# Nanobody replacements against the addiction module toxin RelE

Target, bacterial RelE: MYQIRYRSSAAKMLQRMPNNIAKTVVRKINQLAENPYAPNNNVTRLTGERGYRLRVGDWRVLYEIHDDTVIIEIVKIGPRGGVYR

Starting nanobody, numbered sequentially rather than by an antibody scheme: QVQLVESGGGLVQPGGSLRLSCVASGFTSSSYIANWFRQAPGKEREFVAGVNALTSKLYYADSVKGRFTVSRDDAKNTVYLQMNSLKPEDTGVYYCKRVWFSIPKPLWGQGTQVTVSS

A model of the two together, with the target as the first chain:
Amino acid sequence: MYQIRYRSSAAKMLQRMPNNIAKTVVRKINQLAENPYAPNNNVTRLTGERGYRLRVGDWRVLYEIHDDTVIIEIVKIGPRGGVYR
Amino acid sequence: QVQLVESGGGLVQPGGSLRLSCVASGFTSSSYIANWFRQAPGKEREFVAGVNALTSKLYYADSVKGRFTVSRDDAKNTVYLQMNSLKPEDTGVYYCKRVWFSIPKPLWGQGTQVTVSS
């Protein structure tokens, strides 16, 4: 499995979120680890080979795939429209 | 030295079949993912199909479901892509990417050309 690593800003956002929403977001993030390239209607490729966005309800997760170290890095978590700031 | 080699591409008429092979040498592990990608001239590389060897889960792009099948022969360290009912839009170079969870380095093969033309 890929390892999941959170940048500090993403980890802080998880702590501020409602608990049920945070649990759902974490579960959806962990599902990426099995095959992050598999088809997923909630995933959009953003920039370069590494940049992706996962939709979880009204929330967005920005992440990168680092195949050389087998790591998925969670860059940012935010509400719809606000995650790019 | 670890290597991936794809083979089995060729020229085929619409409706035909091909079986691609992705053979790994120099390393053996059951802890990997293997994904097939394809790239047509002037287009971005796209996911086609894959397998997680630990879970045995298979994955397919919508454009190939029901026509393509991923399988494995771990004794030969080989992952296969069986392509049936081929269409002109399946034309491209097919790449095998294997990521072993125990070796922190992904491997790509050189690619094998698939051309579907009448």

All structures and binding changes described here are computed predictions, not experimental observations.

## CDR contacts around the target's N-terminus and E34 loop

T55A+F101N in the binder greatly weakens predicted binding relative to the template, the best design so far and at this point the starting one. In the template, T55 of CDR2 only grazes target M1, while F101 of CDR3 packs against target M1, Y2 and V70. The variant cannot be placed reliably on the target. A small polar asparagine probably suits this nonpolar patch poorly, although T55A may also contribute.

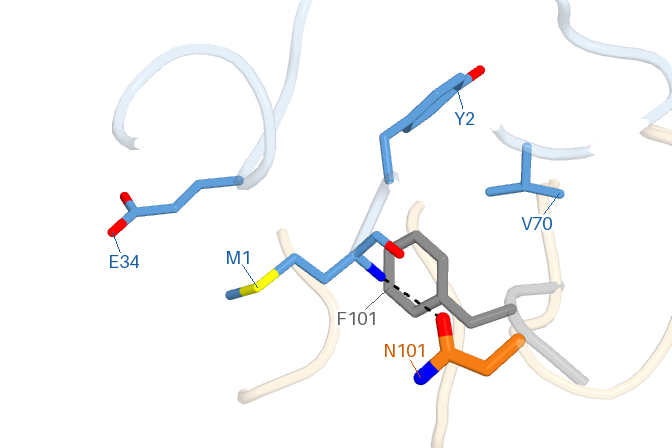
F101N near target M1, Y2, E34 and V70, with the old side chain in gray, the new one in orange and target residues in blue. Each close-up shows one of several predicted models, with close polar atoms joined by dashes; the description keeps to bonds found in a majority of the models.

Predicted affinity following F101I, with the template as reference, decreases. Isoleucine keeps the position hydrophobic but lacks the broad ring that spans target M1, Y2 and V70, and no dependable pose emerges. Hydrophobicity alone seems insufficient to stand in for phenylalanine in this background.

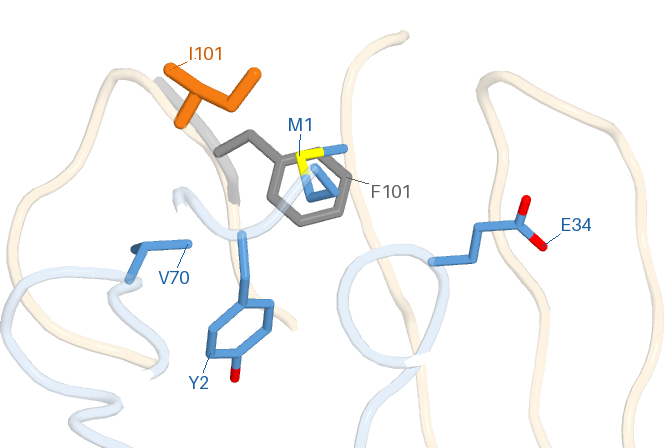
F101I with target M1, Y2, E34 and V70.

Against the template, N52L+P104A is predicted to bind much more weakly. Binder N52, in CDR2, hydrogen-bonds to the backbone of target E34, and P104, in CDR3, rests on target T69. The variant's position on the target is uncertain. A leucine side chain cannot make that hydrogen bond, and alanine lacks proline's restraint on the loop, so either replacement could be responsible.

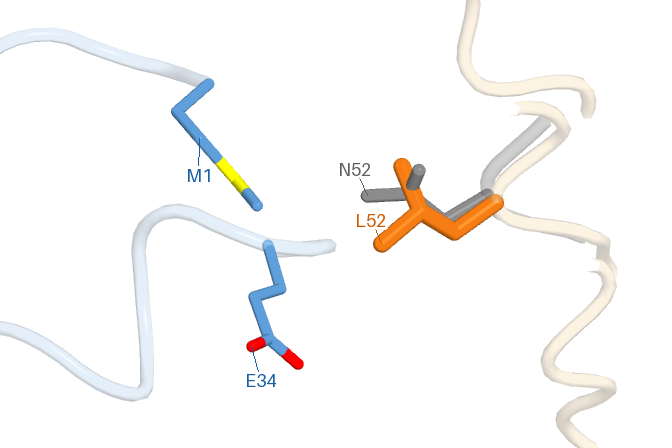
N52L, laid onto the template's pose, with target M1 and E34.

If we introduce N35Y+P106K, the model gives far looser binding. The binder's N35, in CDR1, hydrogen-bonds to the target's own N35, while binder P106, in CDR3, lies against target D67 and D68. Lysine might seem a natural partner for two aspartates, but no convincing complex forms. The bulky tyrosine may not fit where the asparagines meet, though the two effects cannot be separated.

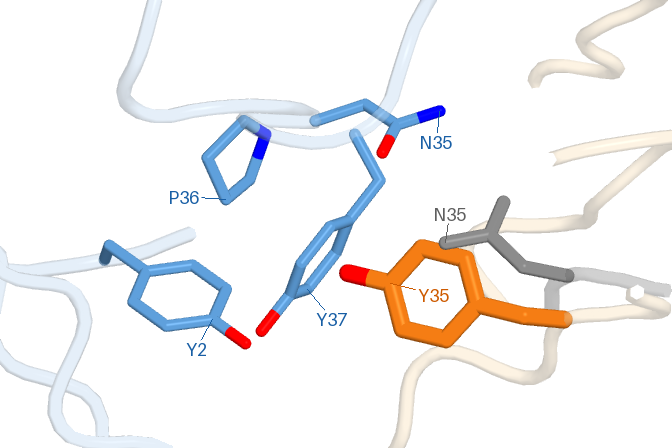
N35Y with target Y2, N35, P36 and Y37.

I33R in the binder's CDR1 sharply weakens computed binding. I33 packs against the ring of target Y2, and with arginine there the binding mode is unresolved. A long, charged side chain is probably hard to accommodate in a site occupied by a compact hydrocarbon.

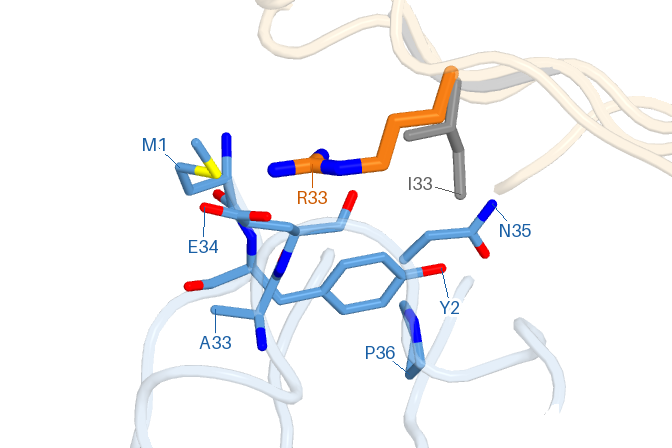
I33R, laid onto the template's pose, with target M1, Y2, A33, E34, N35 and P36.

Modelled affinity following I33L+F101I+P104V falls below that of the template. The original residues contact target Y2 (from I33), M1, Y2 and V70 (from F101) and T69 (from P104). All three replacements are nonpolar, yet the variant has no trustworthy pose. F101I is already unfavorable alone, so little can be inferred about the other two.

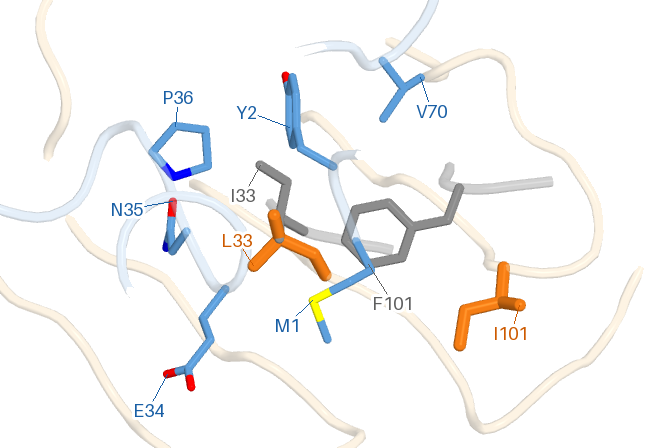
I33L and F101I with target M1, Y2, E34, N35, P36 and V70.

## CDR3 along target D67 to V70

Compared with the template, W100F+F101I+P104R is predicted to bind more strongly. Binder W100 only brushes target V70, and F100 makes no lasting contact. I101 packs on target M1, giving up the phenylalanine's contacts with Y2 and V70. Where proline simply rested on target T69, R104 hydrogen-bonds to the backbone of T69 and V70 and packs on V70.

Arginine can offer donors to backbone carbonyls while laying its aliphatic stem on a nonpolar neighbor, which makes it a plausible source of the gain. It is not tested alone, however, and W100F may also help offset F101I. All three replacements enter the template.

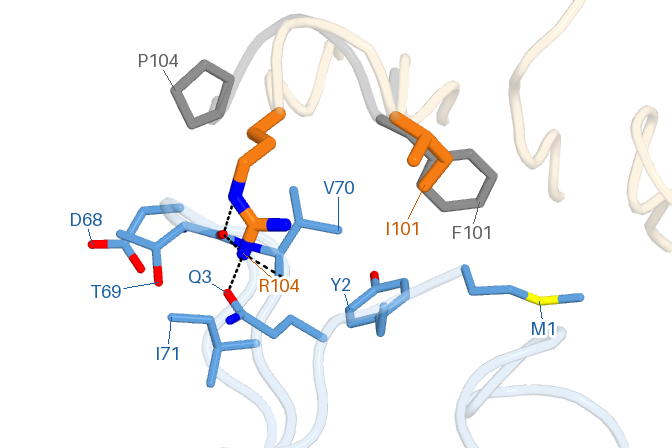
P104R and F101I with target M1, Y2, Q3, D68, T69, V70 and I71.

If we introduce P106Y, we see tighter predicted binding. Tyrosine packs against the same target residues as proline, D67 and D68, probably covering them more fully with a ring whose hydroxyl tolerates polar surroundings. Nearby, binder R104 gains packing on target T69 and loses its hydrogen bond to the V70 backbone. Y106 is carried forward.

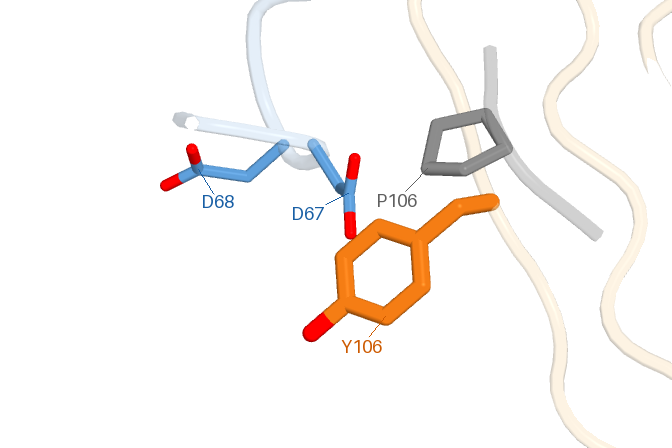
P106Y with target D67 and D68.

## CDR2 at target E34 and CDR3 at target V70

Y59F+F100N in the binder weakens predicted binding. In CDR2, F59 keeps the tyrosine's packing on target N35 and A38 and adds E34, while N100, like F100, scarcely reaches target V70. Binder N52 and T55 gain packing on target E34, and T55 also hydrogen-bonds to it, but binder V99 loses target Y2. These mostly added contacts do not readily explain the decline.

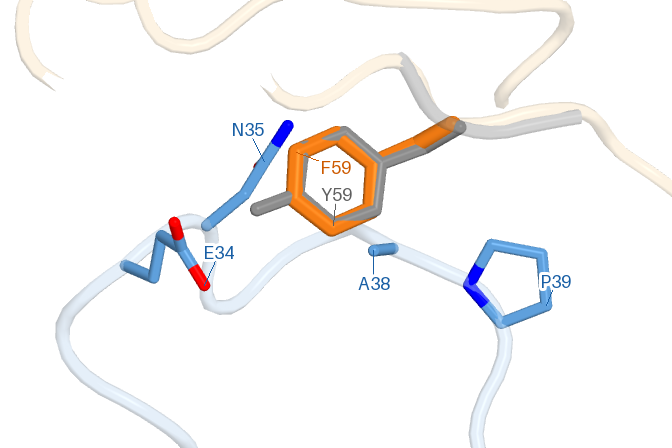
Y59F with target E34, N35, A38 and P39.

Computed affinity following V99F+F100M drops far below the template's. In CDR3, V99 sits against target Y2 and V70, whereas F100 is marginal to the interface. The model cannot settle on a pose for this variant. Enlarging the residue in direct contact is the likelier disturbance, but methionine could also alter the loop.

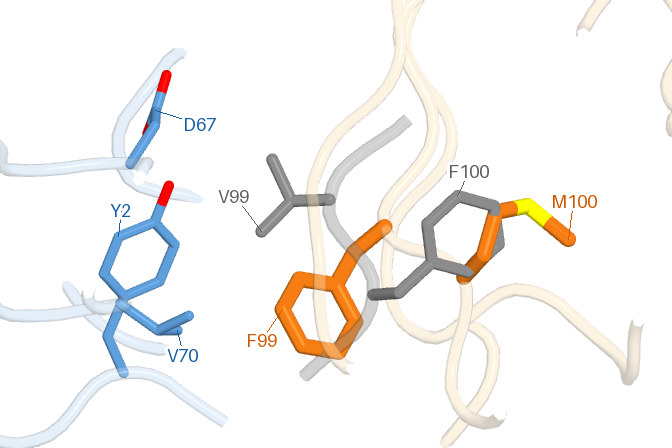
V99F and F100M with target Y2, D67 and V70.

Relative to the template, N52T gives weaker modelled binding. Threonine packs on target E34 but does not reproduce the asparagine's hydrogen bond to its backbone. Binder T55 and Y59 gain hydrogen bonds to E34, apparently without compensating. Together with the N52L variant, this suggests that the reach and geometry of the amide matter.

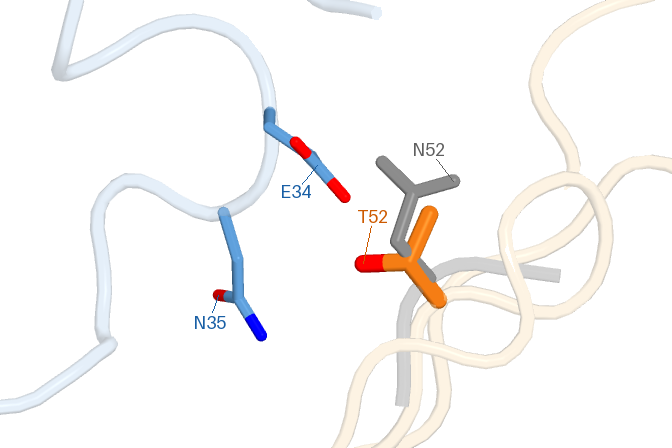
N52T with target E34 and N35.

If we introduce V99F+Y106L, the expected result is much looser binding. F99 retains target Y2 and V70 and extends to D67, while L106 keeps D67 but loses D68. Binder R104 gains packing on target Q3 and a hydrogen bond to the V70 backbone. However, binder K97, in CDR3, loses its hydrogen bond to target Y37 and both its packing and salt bridge with D67.

The phenylalanine may crowd K97 away from its partners. That would fit the poor result of both V99F variants, although neither isolates the replacement.

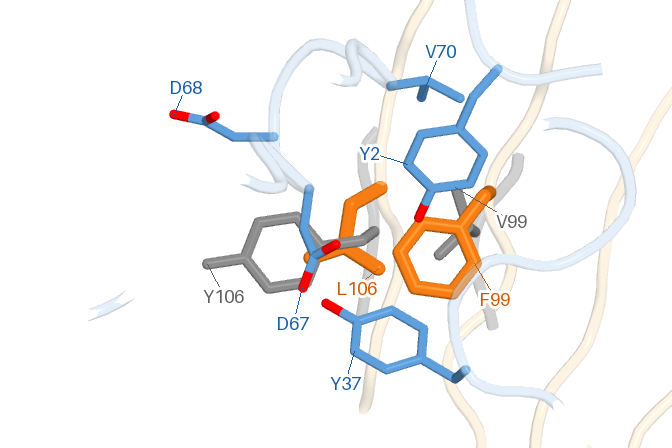
V99F and Y106L with target Y2, Y37, D67, D68 and V70.

## Target M1 and the loops around E34 and D67

I33V+L54E in the binder strengthens predicted binding. I33 by now touches target Y2 and N35, and the smaller valine keeps only N35. In CDR2, L54 hardly meets target M1, whereas E54 hydrogen-bonds to its backbone, where a carboxylate is a suitable acceptor. Binder N52 and T55 gain packing on target E34, T55 hydrogen-bonds to it, and binder V99 loses target Y2.

The same secondary shifts accompany the unfavorable Y59F+F100N, so they are unlikely to explain the gain alone. The new bond to M1 or a better fit of valine may do so, and both replacements join the template.

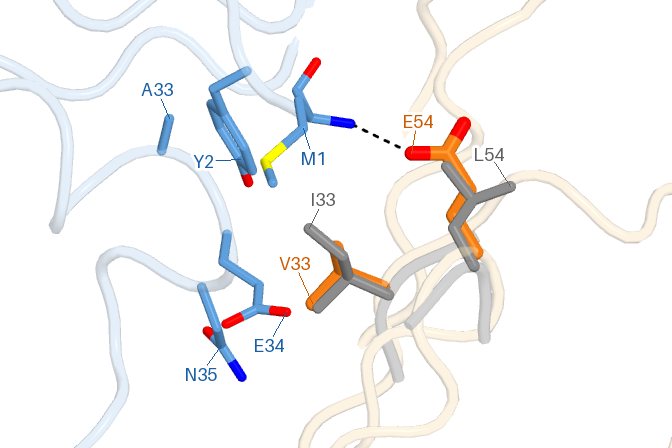
I33V and L54E with target M1, Y2, A33, E34 and N35.

Predicted affinity following K57P+R104F+Y106E decreases steeply from the template's. Binder K57, in CDR2, packs on target E34, R104 on T69 and V70, and Y106 on D67 and D68. The variant has no well-defined placement. Proline may distort CDR2, phenylalanine lacks arginine's donors, and glutamate brings negative charge toward two aspartates, so several causes are possible.

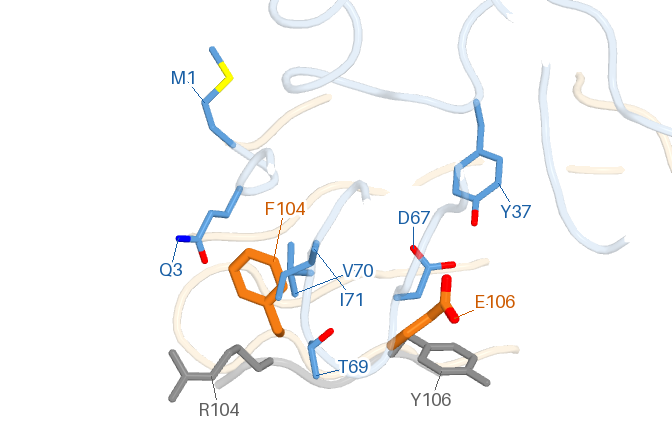
R104F and Y106E, laid onto the template's pose, with target M1, Q3, Y37, D67, T69, V70 and I71.

Beside the template, R104L+K105Y+Y106D is computed to be far weaker. The CDR3 replacements affect the packing of R104 on target T69 and V70, the glancing contact of K105 with D67, and the packing of Y106 on D67 and D68. Again no reliable pose results. Removing two positive charges and adding a negative one beside the target's acidic loop plausibly causes repulsion.

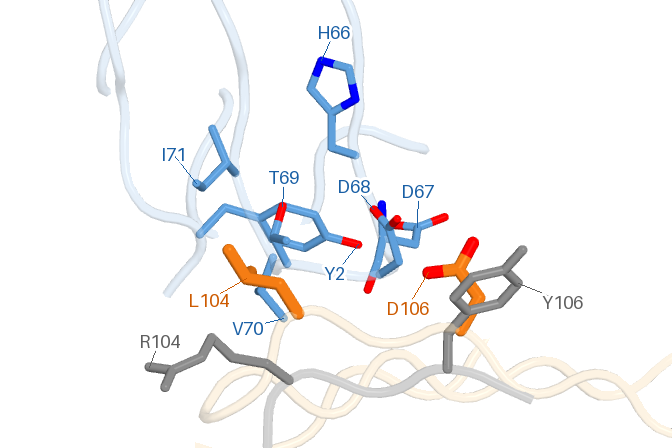
R104L and Y106D, laid onto the template's pose, with target Y2, H66, D67, D68, T69, V70 and I71.

If we introduce Y59L, the prediction is much looser binding. In the current template, Y59 hydrogen-bonds to target E34 and packs on E34, N35 and A38. Leucine retains N35 and A38 but loses both interactions with E34, and binder I101 also loses target M1. The ring's reach and its hydroxyl both appear useful, consistent with the decline of the variant containing Y59F.

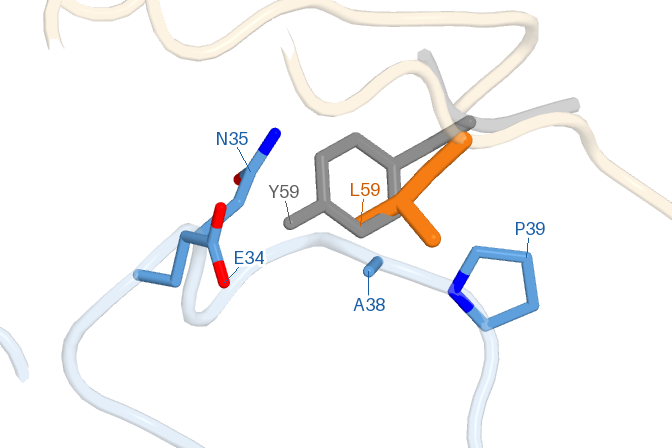
Y59L with target E34, N35, A38 and P39.

## The complete interface

The best design carries I33V+L54E+W100F+F101I+P104R+P106Y. It has a confidently modelled interface and is predicted to bind far better than the starting nanobody.

Final sequence: QVQLVESGGGLVQPGGSLRLSCVASGFTSSSYVANWFRQAPGKEREFVAGVNAETSKLYYADSVKGRFTVSRDDAKNTVYLQMNSLKPEDTGVYYCKRVFISIRKYLWGQGTQVTVSS

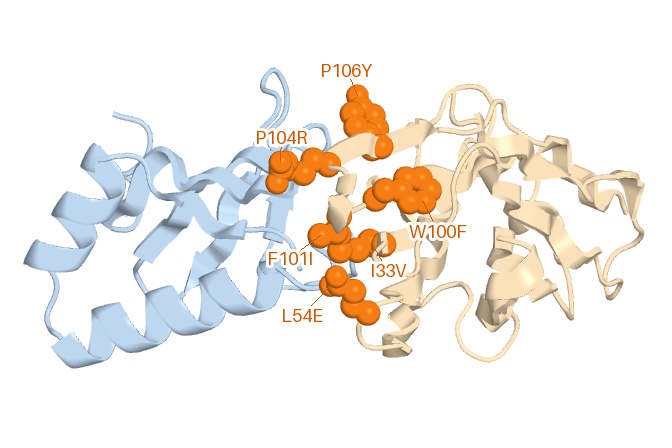
The whole final complex, with the target in pale blue, the binder in pale orange and side chains that differ from the start as orange spheres.

Along the target's E34 to P39 loop, the predictions favor polar partners supported by aromatic packing. Binder N52 bonds to the E34 backbone, T55 and Y59 also hydrogen-bond to E34, K57 packs against it, and binder N35 pairs with target N35. Single replacements support asparagine at 52 and tyrosine at 59 most directly. Framework F37 and F47, never varied, cover target Y37, with F47 extending to A38 and P39.

Near the target's N-terminus and V70, the model favors compact nonpolar residues at binder positions 33 and 99 and a hydrogen-bond acceptor at 54. Position 101 suits a hydrophobic residue, with isoleucine favored only in combination with F100 and R104. Along target D67 to V70, it favors lysine at 97 for the D67 salt bridge and the bond to Y37, arginine at 104 and tyrosine at 106.

The predictions argue against arginine at binder position 33, threonine at 52 and leucine at 59. On the weaker evidence of combined replacements, they also disfavor bulky rings at 35 and 99, asparagine at 101, and acidic residues at 106 facing the target's aspartates.